How can a small helical protein grip a surface that mixes greasy side chains, polar groups and glycine-containing loops? Covering hydrocarbon generally pays, but covering a polar atom costs energy unless it finds a new partner. That is the problem posed by this site on a bacterial glutaredoxin family protein.

Target sequence: MAQVTVYHQPGCAPCHAVMEYLSRHNVPFTEKNIRTDAQALQELIGLGYSATPVTRIDDQVVLGFDPARLESALRNAGLLS

Starting minibinder, 78 residues: SNEKKIVELISFLIFFAKELAEKIKEEGEEITFESMVKVLAEEEDSKKIVEEMREMYENNEEFRKLADKLIEKIKEAQ

A model of the two together, with the target as the first chain:
Amino acid sequence: MAQVTVYHQPGCAPCHAVMEYLSRHNVPFTEKNIRTDAQALQELIGLGYSATPVTRIDDQVVLGFDPARLESALRNAGLLS
Amino acid sequence: SNEKKIVELISFLIFFAKELAEKIKEEGEEITFESMVKVLAEEEDSKKIVEEMREMYENNEEFRKLADKLIEKIKEAQ
């Protein structure tokens, strides 16, 4: 089963938009809050990212709230019908 | 603890990174830790957290390494 992870932080409106999009389409995901989780913060920066949200869908990465790219990535991973 | 404060300050920079970088670029300046916190301090409500960032950058190697890495990635993303 495909793995979806969202790196986010509180007060981040586009982060909330991504998570709402995933929830509306019944896509389960792991939340990683960079404000409270030092490992998540280091993962984000160590992997080359400098903003939230970052959504990982298997081997795909979607930066920011981009519904077209989210849809495409989710379809490629078999998470949308 | 220091780890908790580092996470707070770095994540605060990440929250505003795009806005700060865009403004620095508009002004024709280089993106550095100093230019980032200088622009951030233009907001009165951020001056206290900027003082904390400067103190941590000067005095904490772990913070400095993480901030420098973040700045590098911000520059690459421009």
């Amino acid at each position: 089963m495909a793995q979806v992870t969202v790196y986010h932080q509180p007060g981040c409106a586009p982060c909330h938009a991504v998570m709402e999009y995933l929830s509306r389409h019944n896509v389960p995901f792991t939340e990683k809050n960079i404000r409270t989780d030092a490992q998540a913060l280091q993962e984000l920066i160590g992997l080359g990212y400098s903003a939230t949200p970052v959504t990982r869908i298997d081997d795909q990465v979607v930066l920011g709230f981009d519904p077209a790219r989210l849809e495409s990535a989710l379809r490629n991973a078999g998470l949308l019908s | 603890s220091n780890e908790k404060k580092i996470v707070e300050l770095i994540s605060f920079l990440i929250f505003f990174a795009k806005e700060l970088a865009e403004k620095i670029k508009e002004e024709g300046e280089e993106i550095t830790f100093e230019s980032m916190v200088k622009v951030l301090a233009e907001e009165e409500d951020s001056k206290k957290i900027v003082e904390e960032m400067r103190e941590m950058y000067e005095n904490n190697e772990e913070f400095r390494k993480l901030a420098d890495k973040l700045i590098e990635k911000i520059k690459e993303a421009q």

All structures and binding outcomes here are computed predictions, untested by experiment. Each mutant is made from, and compared with, the current lead, initially the starting design. Edits always name binder residues.

Binder V7, in helix 1, rests against target R35, A38 and L41. Binder E43, in a loop, has no stable contact, and K73, in helix 4, meets target G48. What does V7P+E43D+K73R do to complex formation?

Result: Complex formation is predicted to be disfavoured, and no reliable binding pose emerges. With three simultaneous edits, none can be singled out.

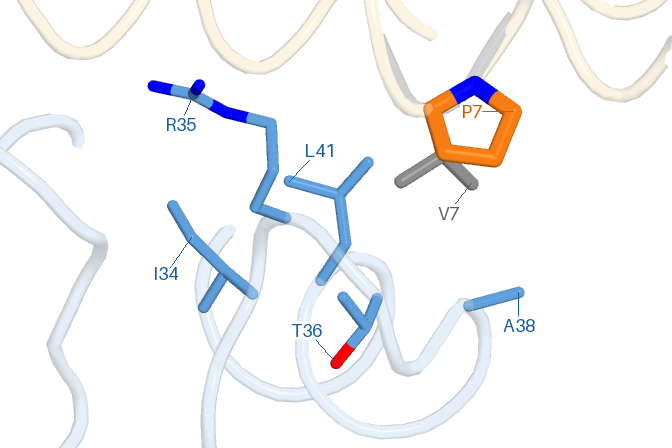
V7P overlaid on the earlier pose, with the old side chain gray, the new one orange and target residues, including R35, A38 and L41, blue. Here and below, any dashes link polar atoms that lie close in one sampled model; the text counts only contacts that most of the models share.

Binder L70, in helix 4, leans on target S50. Is L70A harmful or helpful?

Result: Harmful, by prediction. The binder can no longer be placed with confidence, probably because alanine is too short to cover this target loop.

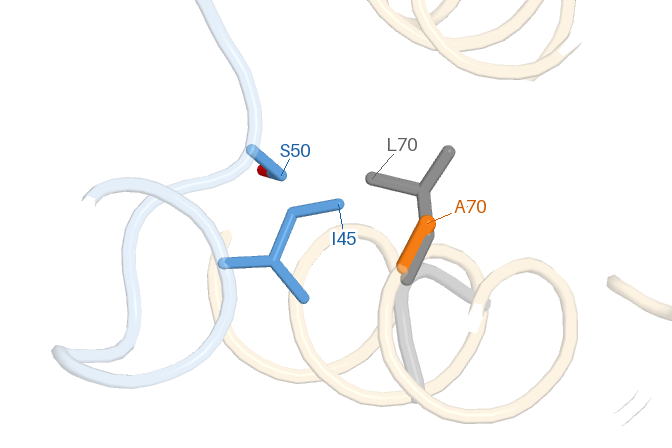
L70A overlaid on the earlier pose, beside target I45 and S50.

Binder A17, in helix 1, just grazes target S50. Does A17E make the binder stickier?

Result: No, it is modelled as about equally sticky, and the edit is not kept. The pose changes and the glutamate finds no lasting partner, so its charge may simply stay in water.

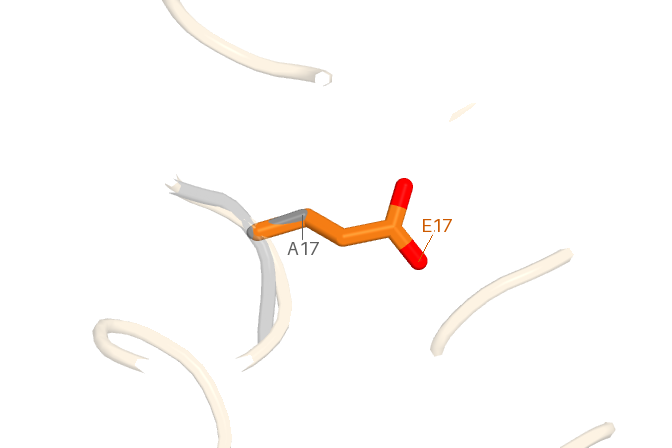
A17E, with the old binder overlaid on the new pose.

Binder I14, in helix 1, nestles among target I34, I45 and A51. Does I14R undermine what the current lead does well?

Result: Yes, it severely undermines predicted binding, leaving no dependable pose. This hydrophobic patch likely offers nothing to compensate for burying a charge.

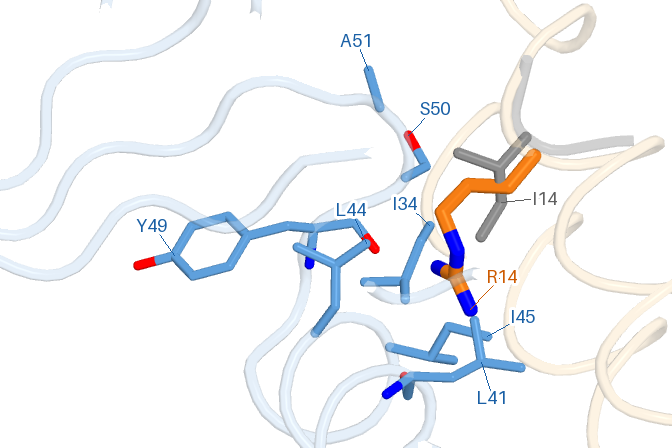
I14R overlaid on the earlier pose, among target I34, I45 and A51.

Binder S11 touches target I34 and hydrogen-bonds to R35. Further along helix 1, F15 lies against target Q9 and G11, while I74 in binder helix 4 brushes target S50. Where does S11R+F15Y+I74V land relative to the current lead?

Result: Far below it in the prediction, with no trustworthy pose. Crowding by arginine or burial of tyrosine's hydroxyl could contribute, but the effects cannot be separated.

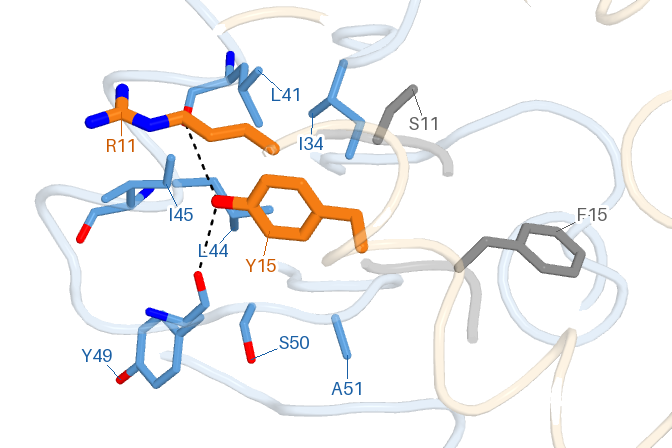
S11R and F15Y, with target residues including I34, L41 and I45.

Binder F15 covers target Q9 and G11, while binder A17 skims target S50 and L70 presses against it. How does F15I+A17P+L70F affect complex formation?

Result: It is predicted to be strongly disfavoured, and the binder's placement becomes uncertain. Losing a flat ring, putting proline inside a helix and enlarging a contact residue are all plausible causes.

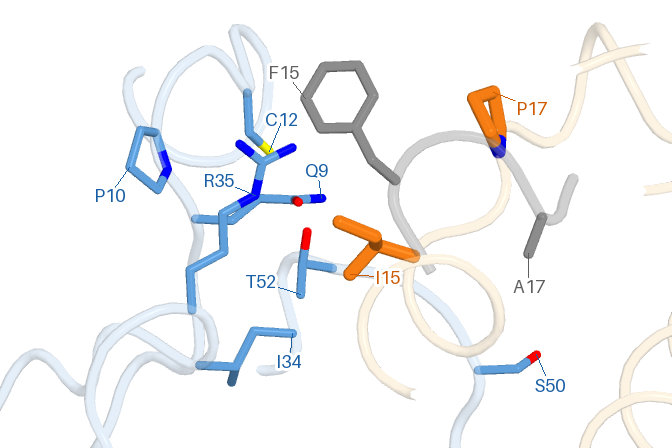
F15I and A17P, with target residues including Q9, C12 and S50.

Binder I14 contacts target I34, I45 and A51. From binder helix 4, K69 reaches target I45 and K73 reaches target G48. Is I14Y+K69D+K73Y harmful or helpful?

Result: Harmful, apparently, and no convincing pose is computed. Tyrosine may fit poorly in isoleucine's place, though either lysine replacement could also matter.

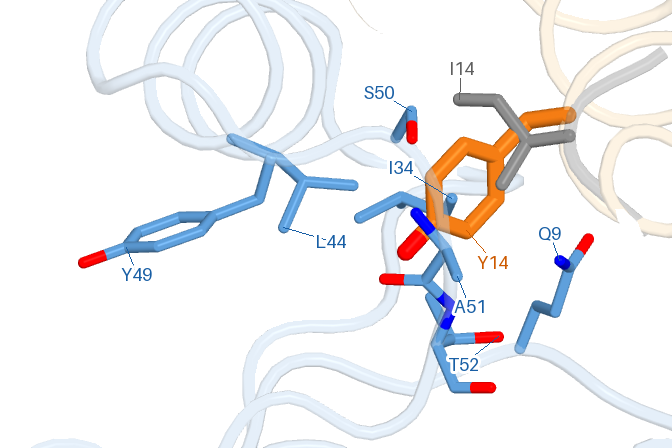
I14Y overlaid on the earlier pose, near target I34, Y49 and A51.

Binder S11 sits against target I34 and R35, hydrogen-bonding to the latter. Does S11A make the binder stickier?

Result: No, predicted stickiness is about the same, and serine stays. In a changed pose, the alanine only brushes target L41, Q42 and I45. The hydroxyl may help select an orientation more than it adds strength.

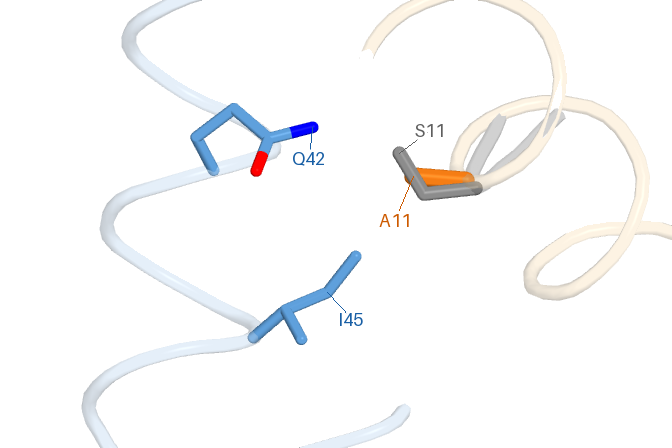
S11A near target Q42 and I45, with the old binder overlaid on the new pose.

Binder F15 lays its ring on the target loop at Q9 and G11. Does F15D undermine the current lead?

Result: Yes, predicted binding suffers greatly, and no pose is secure. Glycine leaves backbone accessible to a broad nonpolar ring, which a short, charged aspartate probably cannot replace.

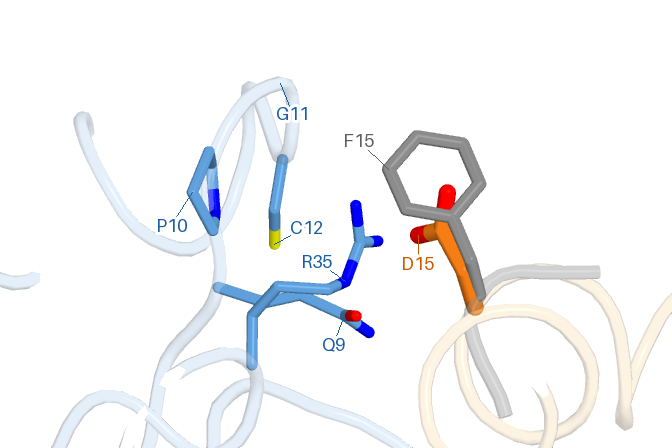
F15D beside target Q9, P10, G11 and C12.

Binder E3, in the loop before helix 1, touches target A38. Where does E3Q land relative to the current lead?

Result: On par, by prediction, so the lead stands. Glutamine keeps the contact with target A38, suggesting that the negative charge is dispensable.

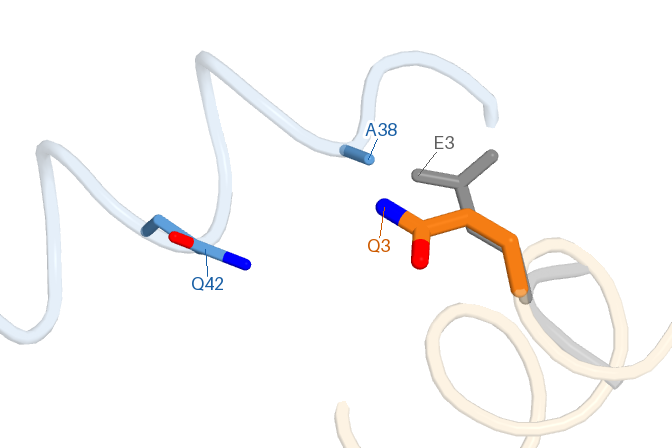
E3Q beside target A38 and Q42.

Binder I14 sits on target I34, I45 and A51, and binder K69 shares the contact with I45. V39, in binder helix 2, has no regular target partner. What does I14E+V39E+K69E do to complex formation?

Result: It is predicted to be heavily disfavoured, with no credible pose. A charge at position 14 is suspect, as with I14R, but the other edits could disturb the fold or interface too.

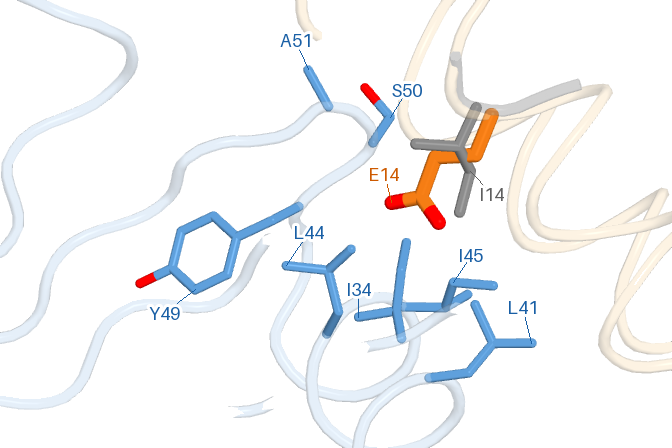
I14E overlaid on the earlier pose, among target I34, I45 and A51.

Binder K73 rests on target G48, just past the end of a target helix. Is K73R harmful or helpful?

Result: Very helpful, according to the prediction, and this mutant becomes the current lead. Arginine hydrogen-bonds to the backbone of target I45 and G46 and lies against G48 and Y49. Its forked guanidinium group likely bridges the free carbonyls at the helix end better than lysine's single amine can.

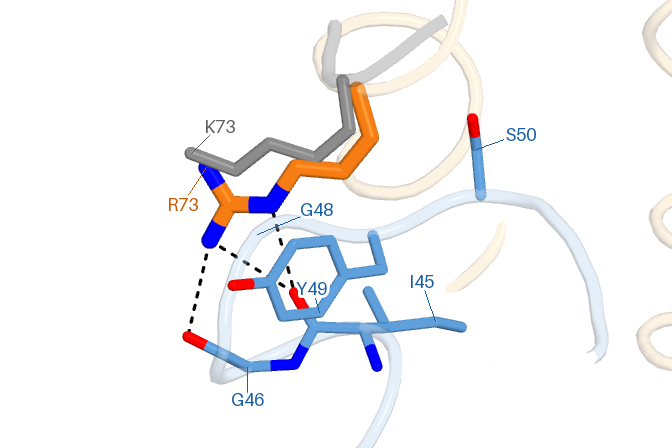
K73R beside target I45, G46, G48 and Y49.

Binder E3 lies against target A38. Does E3R make the binder stickier?

Result: No, it is expected to be much less sticky. The pose shifts and the new arginine holds no contact. Since neutral glutamine is tolerated, extra bulk or positive charge seems a likelier cause than loss of the acid.

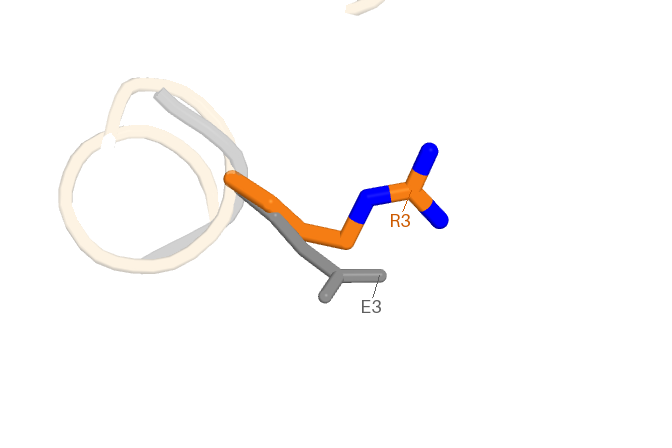
E3R, with the old binder overlaid on the new pose.

Binder K69 leans on target I45. Does K69Q undermine the current lead?

Result: No, it keeps pace in the prediction, but is not adopted. Glutamine still touches target I45, although binder R73 loses its hydrogen bond to target G46. The side chain's hydrocarbon stretch may matter more here than its charge.

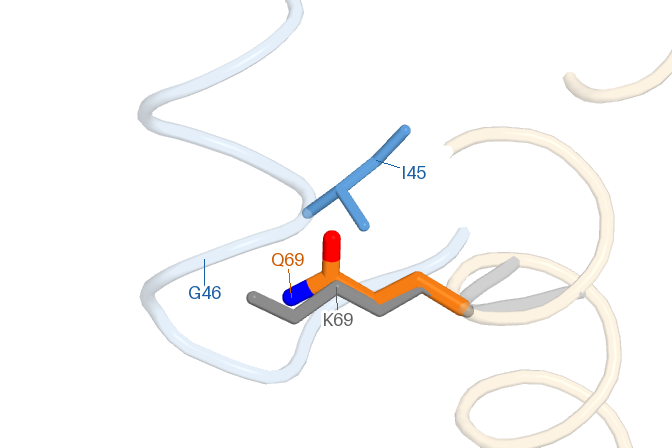
K69Q beside target I45 and G46.

Binder A17 makes only glancing contact with target S50. Where does A17P alone land relative to the current lead?

Result: Far below it, with no reliable pose predicted. Proline lacks the backbone hydrogen a helix needs, so it probably distorts the stretch carrying binder I14 and F15.

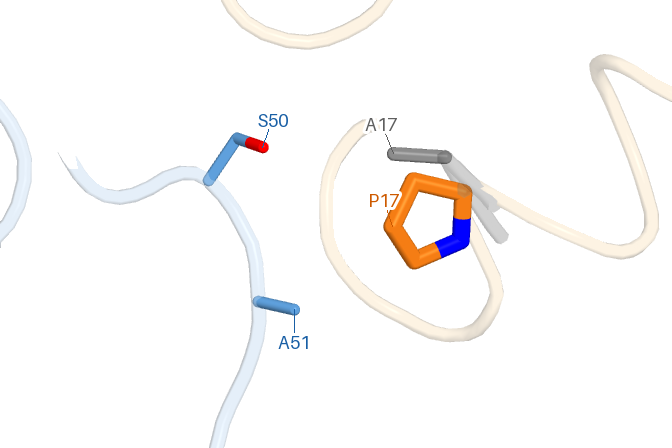
A17P near target S50 and A51.

Binder V7 fits against target R35, A38 and L41. How does V7I affect complex formation?

Result: It is predicted to be disfavoured. Isoleucine touches the same residues, so the contacts do not explain the drop; space may simply be tight.

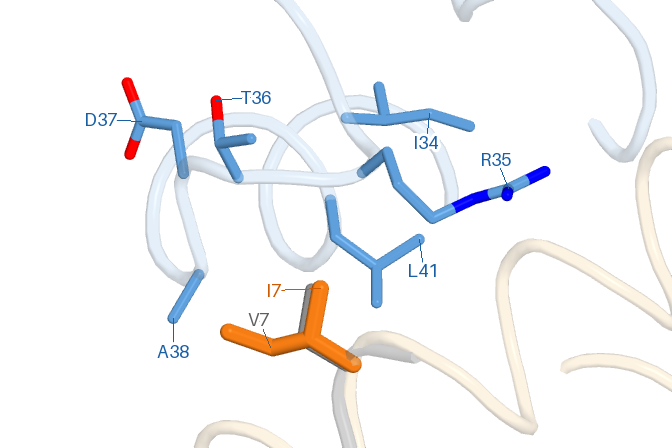
V7I among target R35, A38 and L41.

Binder E3 meets target A38 from near the start of its own chain. Is E3W harmful or helpful?

Result: Very harmful, the prediction suggests. Tryptophan finds no stable partner, binder I14 loses touch with target I45, and binder R73 loses its bond to target G46. The bulky ring may nudge the wider interface out of register.

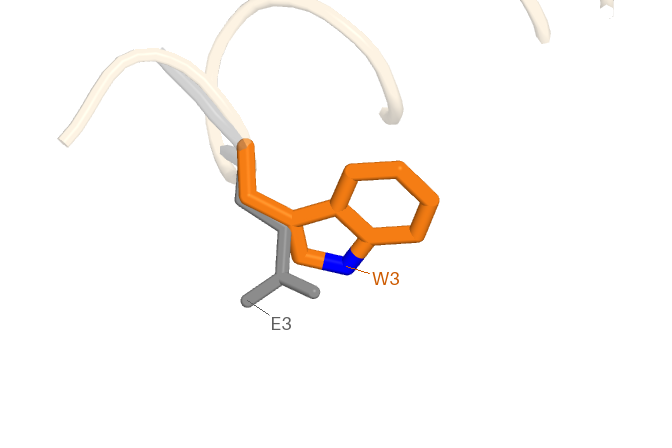
E3W, with the old binder overlaid on the new pose.

Binder V7 contacts target R35, A38 and L41, and F12, also in helix 1, grazes target R35. Binder A41, in helix 2, has no consistent contact. Does V7P+F12Y+A41G make the binder stickier?

Result: Yes, it is predicted to be stickier, and all three edits enter the current lead. Proline touches only target A38, while neither the tyrosine nor the glycine holds a contact. Binder E3 leaves target A38, and binder L66 gains target L41 and Q42. Proline is often tolerated near a helix's start, and a subtle resettling may bring helix 4 closer, but no single edit can take the credit.

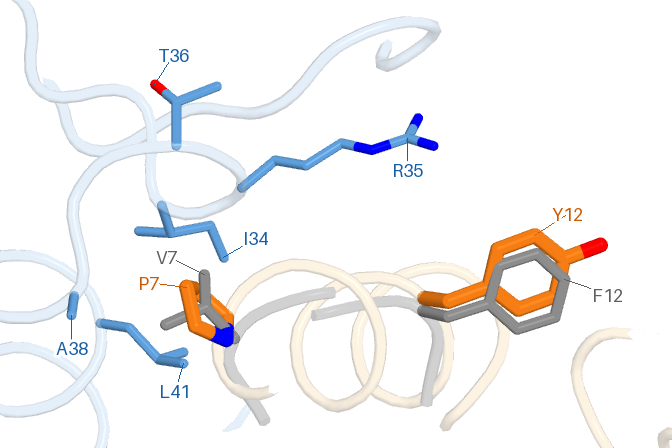
V7P and F12Y near target R35, A38 and L41.

The best design overall is V7P+F12Y+A41G+K73R, with a confidently modelled interface and predicted binding far better than at the start.

Final sequence: SNEKKIPELISYLIFFAKELAEKIKEEGEEITFESMVKVLGEEEDSKKIVEEMREMYENNEEFRKLADKLIERIKEAQ

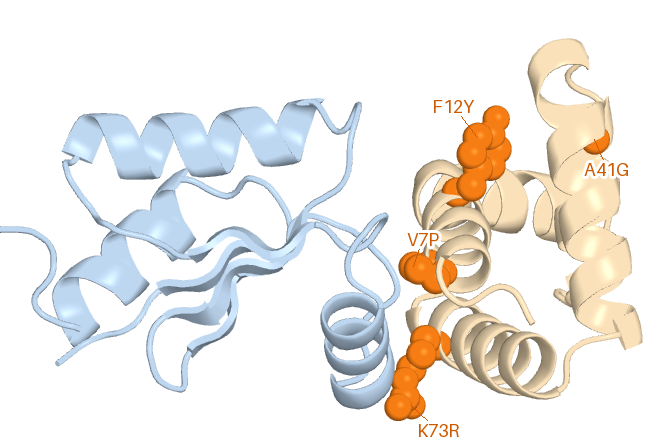
The final complex, with the target pale blue, the binder pale orange and the side chains changed by V7P+F12Y+A41G+K73R as orange spheres.

The predictions favour a largely nonpolar face built from two helices. On binder helix 1, they favour an aliphatic I14 against target I34 and A51, and an aromatic F15 over target Q9, G11 and C12. In support, binder I10 covers target L41, a small S11 fits by target I34 and R35, and a compact residue at binder position 7 meets target A38.

On binder helix 4, the clearest preference is arginine at 73, bonding to the backbone of target I45 and G46. Binder L66 covers target L41, Q42 and I45, binder L70 supplies the reach to target S50, and either lysine or glutamine serves at 69.

The predictions argue against charge at binder positions 14 and 15, proline at 17, alanine at 70, isoleucine at 7, and arginine or tryptophan at 3. These preferences depend on context: V7P+K73R is disfavoured alongside E43D, yet favoured alongside F12Y+A41G.